Nanobody design against a PIN domain nuclease

A phenylalanine carried on a helix is the landmark of this site, where it is joined by other hydrophobic side chains and by lysines, glutamates and amides. The target is a PIN domain nuclease from the Bacteroidota/Chlorobiota group, a component of a toxin-antitoxin system, and the binder is a 113-residue nanobody (VHH). All structures and binding changes here are computed by a model that predicts each variant's interface, and none is measured.

Target sequence: MPFLLDTHTFIWFINGDPNLPKGVIKEIQSLKNQCFISIASIWEIAIKSKLGKLSFSGGFDKLEEFLTENQIEILPITFNHIQTLNELDFQHRDPFDRILIAQGISEKITILTMDQNFKLYNVTVLW

Starting nanobody: DVQLVESGGGLVQPGGSLRLSCAASESLFRRFFMAWYRQGPGEQRELVAVIFFFGGTYYADSVKGRFTISRDNAKNMVYLLMSNLRPEDTAVYYCNRLYMEPWGQGTQVTVSS

This is the structural model for those sequences.
């Protein structure tokens, strides 16, 4: 089953954060599941890390190694994703969240997120 | 599923030390949350220690300061170094990815005089 990790879920997984729910940990670790991270989440991580608002084990330079070793694929942004984004209601202003929602709708992929505001849109979420 | 084989258990006197090993049959996909559990006689299985890919760790309060979890990613090995062992540490010890099933046979640790 394909899953798209939101930025916080990914950072919690990298850091081994104990607040990550057992059910989410099981889904990410299952060999039956394919895990993705949006290129938008990578961009958000770069920004917040540079601003000192985000820290994670190994630093930004280790991120590619982590993705490769855990077979977490980067989901690129396509024109179709932007078309979907352009149709979203402005119920949520975070541009990183909005593009993730658009990708989830367009690709019909379940998003692993704690943020209940994602449920306001036509996207499947798991937490 | 990935096969994990525990070894290194045995009989040891109180205050002694023992190192458990966990060997993977193949390179682990998504092996960031490796854990040791234990189950004593008549008890439920409990989490003992966790190690993350970049070396962060977690320990149950009952073993903090006495047990050390480590990993060798090149060899697909996870270790549990147990020091200052007590009779209460007597259990079958299991290695697994955190919260995953199924369980292996485990390795018996017995601490008695």
């Amino acid at each position: 089953m394909p899953f798209l990790l939101d930025t916080h879920t990914f950072i919690w997984f990298i850091n081994g954060d104990p607040n990550l729910p057992k059910g989410v940990i099981k889904e990410i670790q299952s060999l039956k599941n394919q895990c993705f991270i949006s290129i938008a989440s990578i961009w958000e991580i770069a920004i917040k890390s540079k601003l000192g608002k985000l820290s994670f084990s190994g630093g930004f330079d280790k991120l590619e190694e982590f993705l490769t070793e855990n077979q977490i694929e980067i989901l690129p942004i396509t024109f179709n994703h932007i078309q979907t984004l352009n149709e979203l209601d402005f119920q949520h202003r975070d541009p990183f969240d909005r593009i993730l929602i658009a990708q989830g709708i367009s690709e019909k992929i379940t998003i692993l997120t704690m943020d209940q505001n994602f449920k306001l849109y036509n996207v499947t979420v798991l937490w | 599923d990935v096969q994990l084989v525990e070894s290194g258990g045995g009989l040891v006197q109180p205050g002694g030390s023992l190192r458990l090993s966990c060997a993977a049959s193949e390179s682990l996909f998504r092996r960031f949350f490796m854990a040791w559990y234990r189950q004593g006689p008549g008890e439920q299985r409990e989490l003992v220690a966790v190690i993350f890919f970049f070396g962060g760790t977690y320990y149950a309060d009952s073993v903090k300061g006495r047990f050390t979890i480590s990993r060798d990613n090149a060899k697909n090995m996870v270790y549990l170094l147990m020091s200052n062992l007590r009779p209460e540490d007597t259990a079958v010890y299991y290695c697994n990815r955190l919260y995953m099933e199924p369980w292996g046979q485990g390795t018996q640790v017995t601490v008695s005089s």

Numbering runs sequentially along each chain and follows no antibody scheme. In the starting model, binder Phe33 in CDR1 rests against the target's landmark Phe13 and against Gly16 and Ile25. In CDR2, Phe52 lies on target Gly16, and Phe54 meets target Ser57, Lys62 and Phe66. In CDR3, Leu98 forms a backbone hydrogen bond to target Gln29, while Tyr99 and Met100 together cover target Lys22, Ile25, Lys26 and Gln29. Each trial mutates the template, meaning the best design so far, and is compared with it.

Trial 1. Under Phe32→Met, predicted affinity for the target goes down. This CDR1 phenylalanine has no consistent contact with the target in the template, and with methionine the model cannot place the nanobody reliably. No specific lost interaction accounts for the result, although a flexible chain might support the loop less well than a ring. The template keeps Phe32.

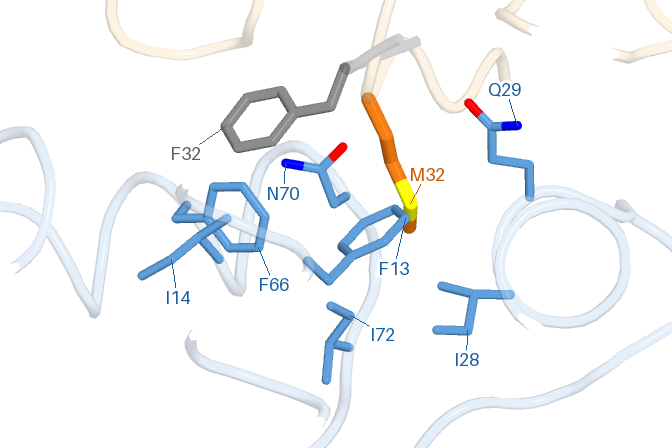
Phe32→Met near target Phe13, Gln29, Phe66 and Asn70, with the old side chain in gray, the new one in orange and target residues in blue. In every panel, a dashed line is a polar contact in that particular model; some don't hold up in repeat predictions, and the text doesn't count them.

Trial 2. Introduced into the template, Phe33→Asn produces a large loss in predicted binding. The CDR1 ring sits against target Phe13, Gly16 and Ile25, a largely nonpolar surface, whereas the asparagine variant has no dependable binding geometry. A short amide probably covers too little of this patch, and burying it would cost hydrogen bonds to water. Phe33 stays.

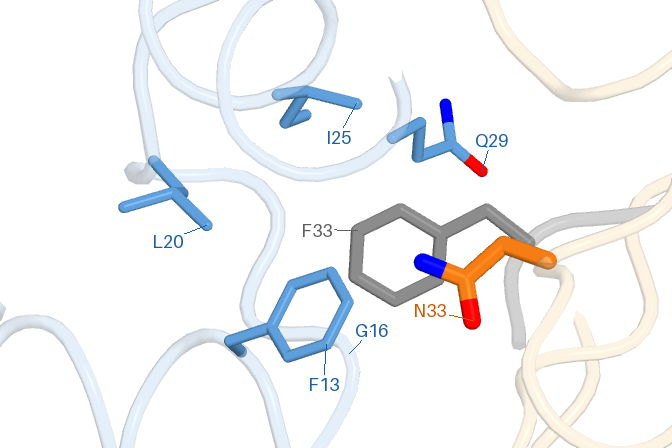
Phe33→Asn, with the variant overlaid on the earlier design's pose, beside target Phe13, Gly16, Leu20 and Ile25.

Trial 3. In terms of binding the target, Phe53→Lys is predicted to make the nanobody far inferior to the template. Phe53, in CDR2, only grazes target Glu69, and with lysine the placement of the binder becomes uncertain. A positive charge near a glutamate looks attractive on paper, but the ring apparently contributes more than its faint contact suggests. The mutation is dropped.

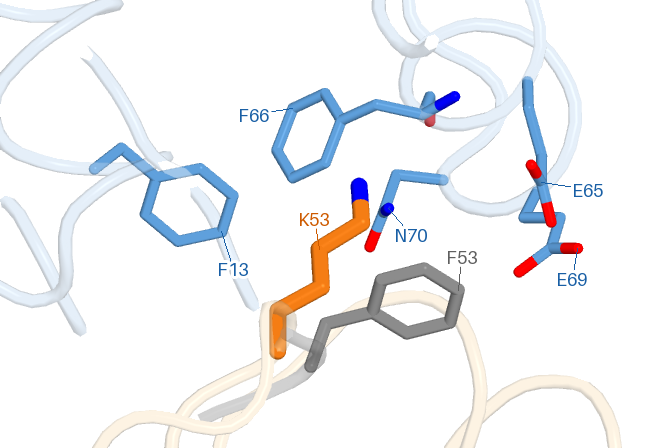
Phe53→Lys, superimposed on the earlier design's pose, near target Glu65, Phe66, Glu69 and Asn70.

Trial 4. Phe33→Gln is evaluated for its effect on binding, and the predicted call is unfavorable. The ring's contacts with target Phe13, Gly16 and Ile25 again give way to a complex the model cannot settle. Glutamine is longer than asparagine and the penalty is less severe, but a polar amide still seems a poor match for this hydrophobic patch. The template is unchanged.

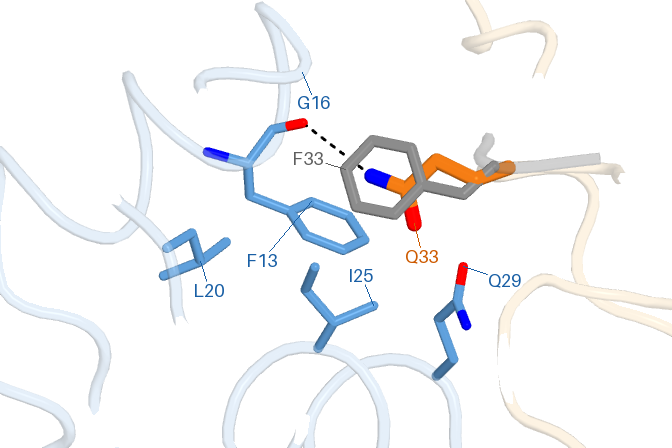
Phe33→Gln among target Phe13, Gly16, Leu20, Ile25 and Gln29.

Trial 5. Under Phe32→Ile + Gly56→Pro + Tyr58→Lys, predicted affinity goes up sharply. Where Phe32 had no lasting contact, Ile32 nestles against target Phe13, Phe66 and Asn70. CDR2 positions 56 and 58 make no regular contact before or after the change. Elsewhere, binder Arg30 gains hydrogen bonds to the backbone of target Asn70 and Gln71, and binder Met100 reaches target Ser30.

A branched aliphatic side chain plausibly fits well against the target's aromatic rings, and proline may stiffen CDR2. The mutations arrive together, however, so none can be credited alone. All three enter the template.

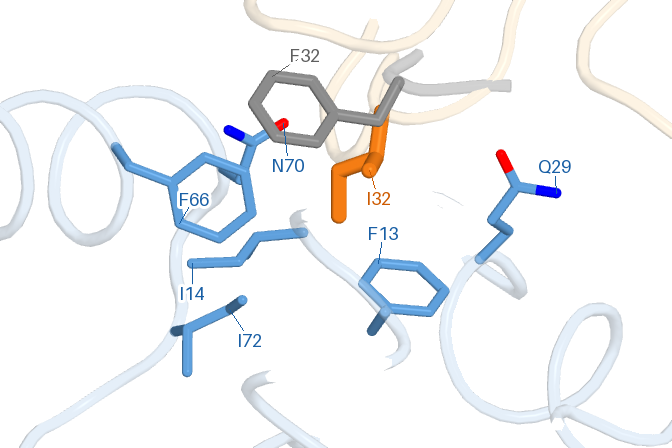
Phe32→Ile, one of this trial's mutations, with target Phe13, Gln29, Phe66 and Asn70.

Trial 6. Introduced into the new template, Phe53→Leu produces a large loss in modelled binding. Phe53 now leans on target Phe66, and the leucine variant cannot be positioned with any certainty. Leucine is still hydrophobic, so the result suggests that the size or flat aromatic face of phenylalanine matters here. Phe53 is retained.

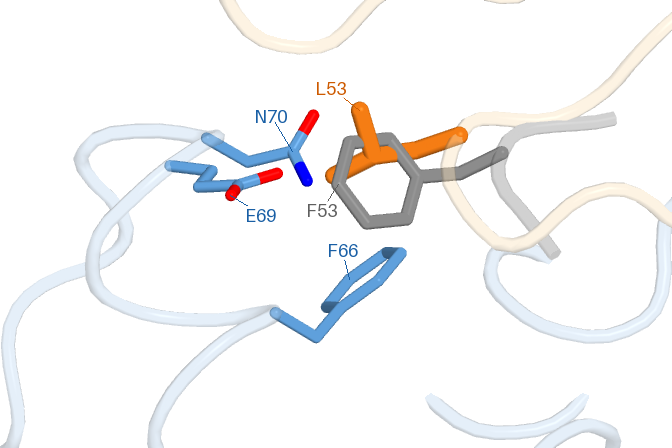
Phe53→Leu next to target Phe66, Glu69 and Asn70.

Trial 7. For binding the target, Phe54→Trp is expected to leave the nanobody far inferior to the template. This CDR2 ring lies against target Ser57, Lys62 and Phe66, and with tryptophan no trustworthy arrangement of the complex emerges. The larger indole may not fit the space that holds a phenyl ring, although no clash is established. The template keeps Phe54.

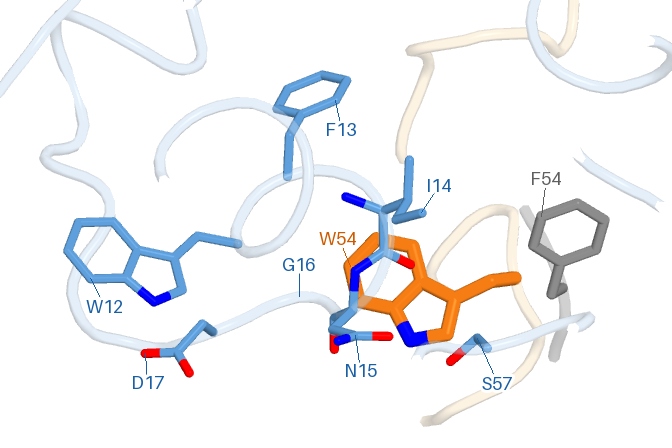
Phe54→Trp, laid over the earlier design's pose, with target Trp12, Phe13, Asn15, Gly16 and Ser57.

Trial 8. Leu28→Ile is assessed next, and the predicted effect on binding is favorable. Both side chains at this CDR1 position merely brush target Leu31. The difference appears at binder Arg30, which gains a contact with target Ile28 and a hydrogen bond to its backbone, while giving up its packing against target Asn70. Isoleucine branches closer to the main chain than leucine does, so it may help indirectly by adjusting the loop's shape. The mutation is carried forward.

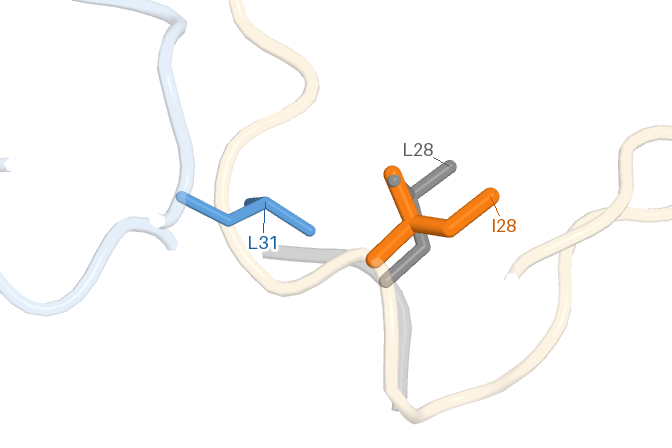
Leu28→Ile beside target Leu31.

Trial 9. Under Phe53→Leu, now tried on the updated template, predicted affinity goes down steeply. Phe53 by this point spans target Phe66, Glu69 and Asn70, and leucine once more leaves the binding mode unresolved. The same result in two backgrounds strengthens the inference that a smaller aliphatic group cannot stand in for this ring. Phe53 remains.

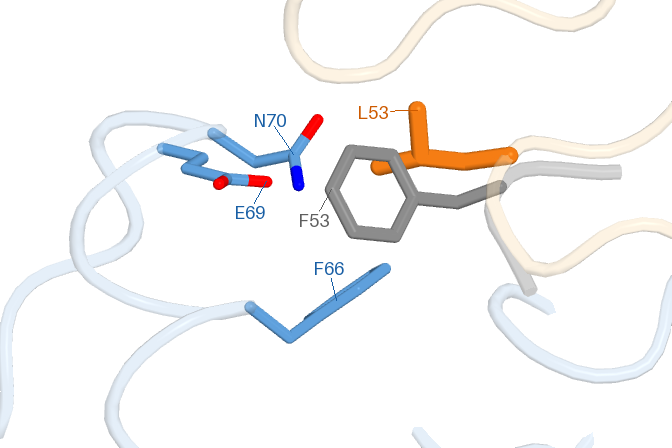
Phe53→Leu in the updated template, facing target Phe66, Glu69 and Asn70.

Trial 10. Introduced into the template, Phe53→Gln produces a large loss in computed binding. The ring's contacts with target Phe66, Glu69 and Asn70 are replaced by no reliable pose at all. Glutamine could in principle hydrogen-bond to the glutamate or asparagine, but that possibility does not appear to make up for the missing aromatic surface. The mutation is not kept.

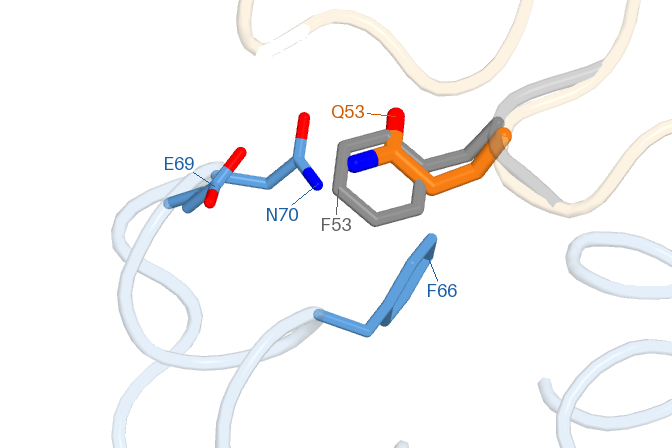
Phe53→Gln, with the variant aligned to the earlier design's pose, near target Phe66, Glu69 and Asn70.

Trial 11. In terms of predicted binding, Phe52→Ala makes the nanobody superior to the template. The CDR2 phenylalanine rests on target Gly16, whereas alanine only skims target Ile14 and Gly16. Less contact does not by itself explain a gain. One possibility is that a bulky ring this close to the target's backbone hinders the seating of neighboring side chains. Ala52 joins the template.

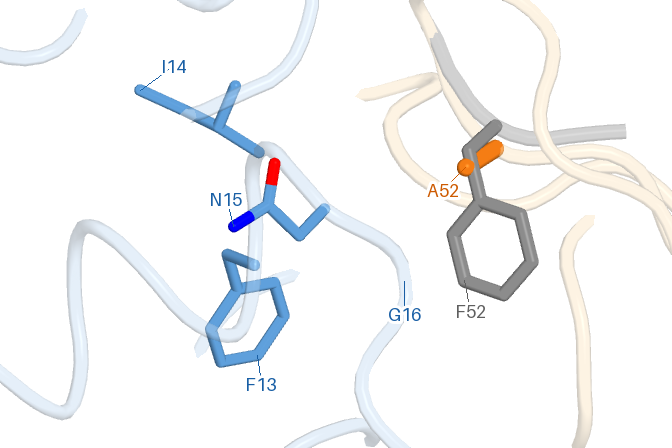
Phe52→Ala opposite target Phe13, Ile14, Asn15 and Gly16.

Trial 12. Arg97→Ile is evaluated for its effect on binding, and the model's call is favorable. In CDR3, Arg97 hydrogen-bonds to the backbone of target Gln29 and contacts both that residue and target Leu31. Isoleucine keeps only the packing against Gln29.

CDR1 shifts at the same time. Main-chain hydrogen bonds form between binder Ile28 and target Leu31, and between binder Arg30 and target Gln29. Binder Phe29 moves from target Leu31 and Gln71 onto Gln29, and binder Arg30 loses its packing against target Ile28. Removing the long, charged side chain may give CDR1 room to pair directly with the target's backbone. Ile97 is carried forward.

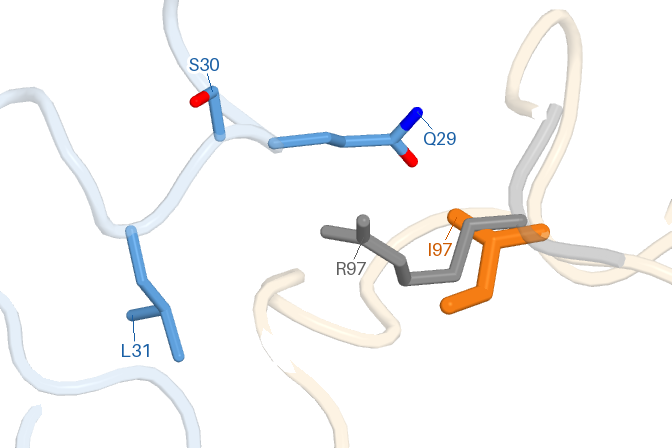
Arg97→Ile alongside target Gln29, Ser30 and Leu31.

Trial 13. Under Phe33→Trp, predicted affinity falls a long way. Tryptophan preserves the phenylalanine's contacts with target Phe13, Gly16, Leu20 and Ile25 and its backbone hydrogen bond to target Gln29. It even adds a hydrogen bond to the backbone of Phe13.

The rest of CDR1 rearranges, however. Binder Ile28 loses its main-chain pairing with target Leu31, binder Phe29 leaves target Gln29, and binder Arg30 releases the backbone of target Ile28. In exchange, Arg30 touches target Gln71, and binder Arg31 bonds to the backbone of target Ile28 and Ser30. The larger ring probably displaces the loop at a cost that these new interactions do not repay. Phe33 stays.

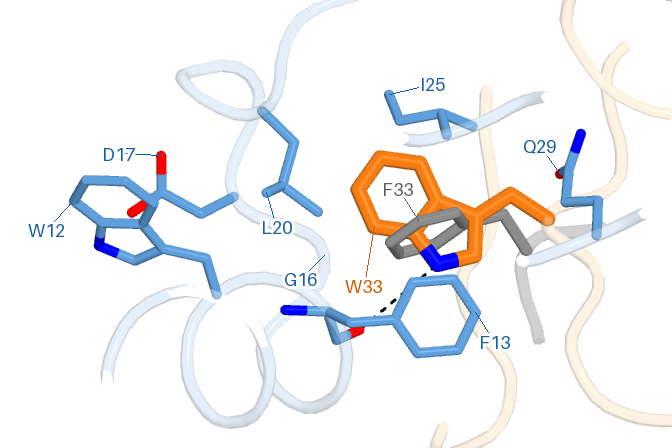
Phe33→Trp surrounded by target Phe13, Gly16, Leu20, Ile25 and Gln29.

Trial 14. Introduced into the template, Phe53→Glu produces a large loss in predicted binding. Phenylalanine covers target Phe66, Glu69 and Asn70. Glutamate still touches Phe66 and hydrogen-bonds to Asn70, but it brings a negative charge close to Glu69, and binder Ile32 loses contact with target Gln29. Repulsion likely adds to the penalty, though the results with lysine, leucine and glutamine point to loss of the ring as the shared cause. The template is unchanged.

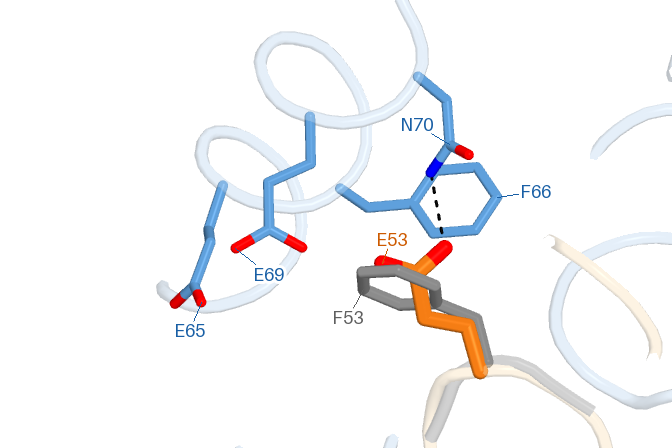
Phe53→Glu with target Glu65, Phe66, Glu69 and Asn70.

Trial 15. As a binder of the target, the Ser27→Gly variant is predicted to be far inferior to the template. Ser27, in CDR1, makes only glancing contact with target Leu31, and glycine makes none that persists. Further along the loop, binder Ile28 and Arg30 lose their main-chain bonds to target Leu31 and Gln29, and binder Phe29 comes off Gln29. Binder Met100 gains a contact with target Ser30. Glycine's extra backbone freedom may loosen the conformation that supports the pairing. Ser27 is retained.

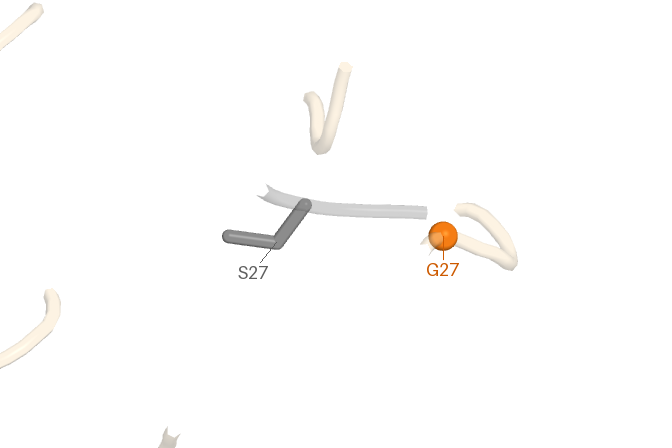
Ser27→Gly, with the old binder overlaid on the new pose and no target residue near enough to be drawn.

Trial 16. Ile32→Val is evaluated for its effect on binding, and the predicted call is strongly unfavorable. Isoleucine touches target Phe13, Gln29, Phe66 and Asn70, whereas valine, one carbon smaller, keeps only Gln29. CDR1 also rearranges much as it does with Trp33: the bond between binder Ile28 and target Leu31 breaks, binder Phe29 leaves target Gln29, and binder Arg31 takes over from Arg30 at the backbone of target Ile28. Valine seems too short to reach the target's aromatic rings and hold the loop in place. Ile32 stays.

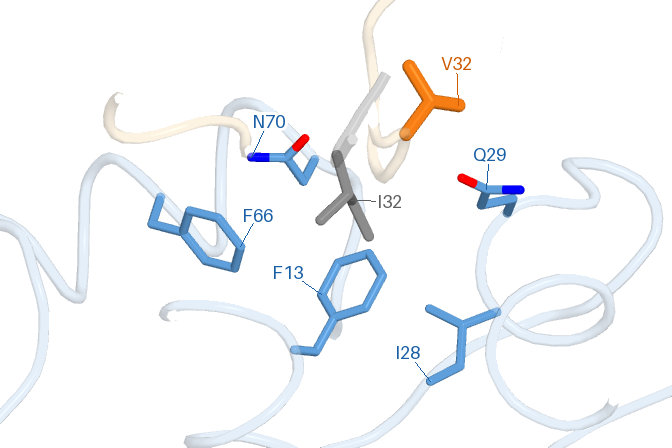
Ile32→Val amid target Phe13, Ile28, Gln29, Phe66 and Asn70.

The best design overall is the template from trial 12, which carries Leu28→Ile + Phe32→Ile + Phe52→Ala + Gly56→Pro + Tyr58→Lys + Arg97→Ile. It is predicted to bind far better than the starting nanobody, and the model is confident in its interface.

Final nanobody: DVQLVESGGGLVQPGGSLRLSCAASESIFRRIFMAWYRQGPGEQRELVAVIAFFGPTKYADSVKGRFTISRDNAKNMVYLLMSNLRPEDTAVYYCNILYMEPWGQGTQVTVSS

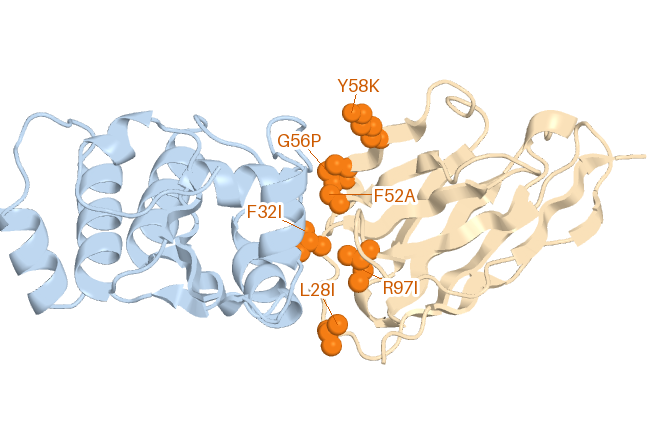
The whole final complex, with the target in pale blue, the binder in pale orange and the side chains that differ from the start as orange spheres.

For this target, the predictions favor closely fitted hydrophobic side chains around its Phe13 and Phe66. On the binder, that means isoleucine at 32 to reach both rings, phenylalanine at 33 over the patch from target Phe13 to Ile25, and phenylalanines at 53 and 54 against target Phe66. They also favor a CDR1 that pairs with the backbone of target Gln29 and Leu31, as it does with Ser27, Ile28 and Ile97 in the binder, and a small alanine at binder position 52.

Other contacts are part of the final model but are not tested individually. Binder Arg30 hydrogen-bonds to the backbone of target Ile28, Ser30, Asn33, Asn70 and Gln71, and Pro56 rests against target Asn15 and Ser57. In CDR3, Leu98 bonds to target Gln29, while Tyr99 and Met100 together cover target Lys22, Ile25 and Lys26.

The predictions argue against amides at binder position 33, tryptophan at 33 or 54, and aliphatic, polar or charged replacements at 53. They also disfavor shortening Ile32 and placing glycine at 27. In these models, an extra hydrogen bond does not compensate for losing a well-fitted ring or disturbing the backbone pairing of CDR1.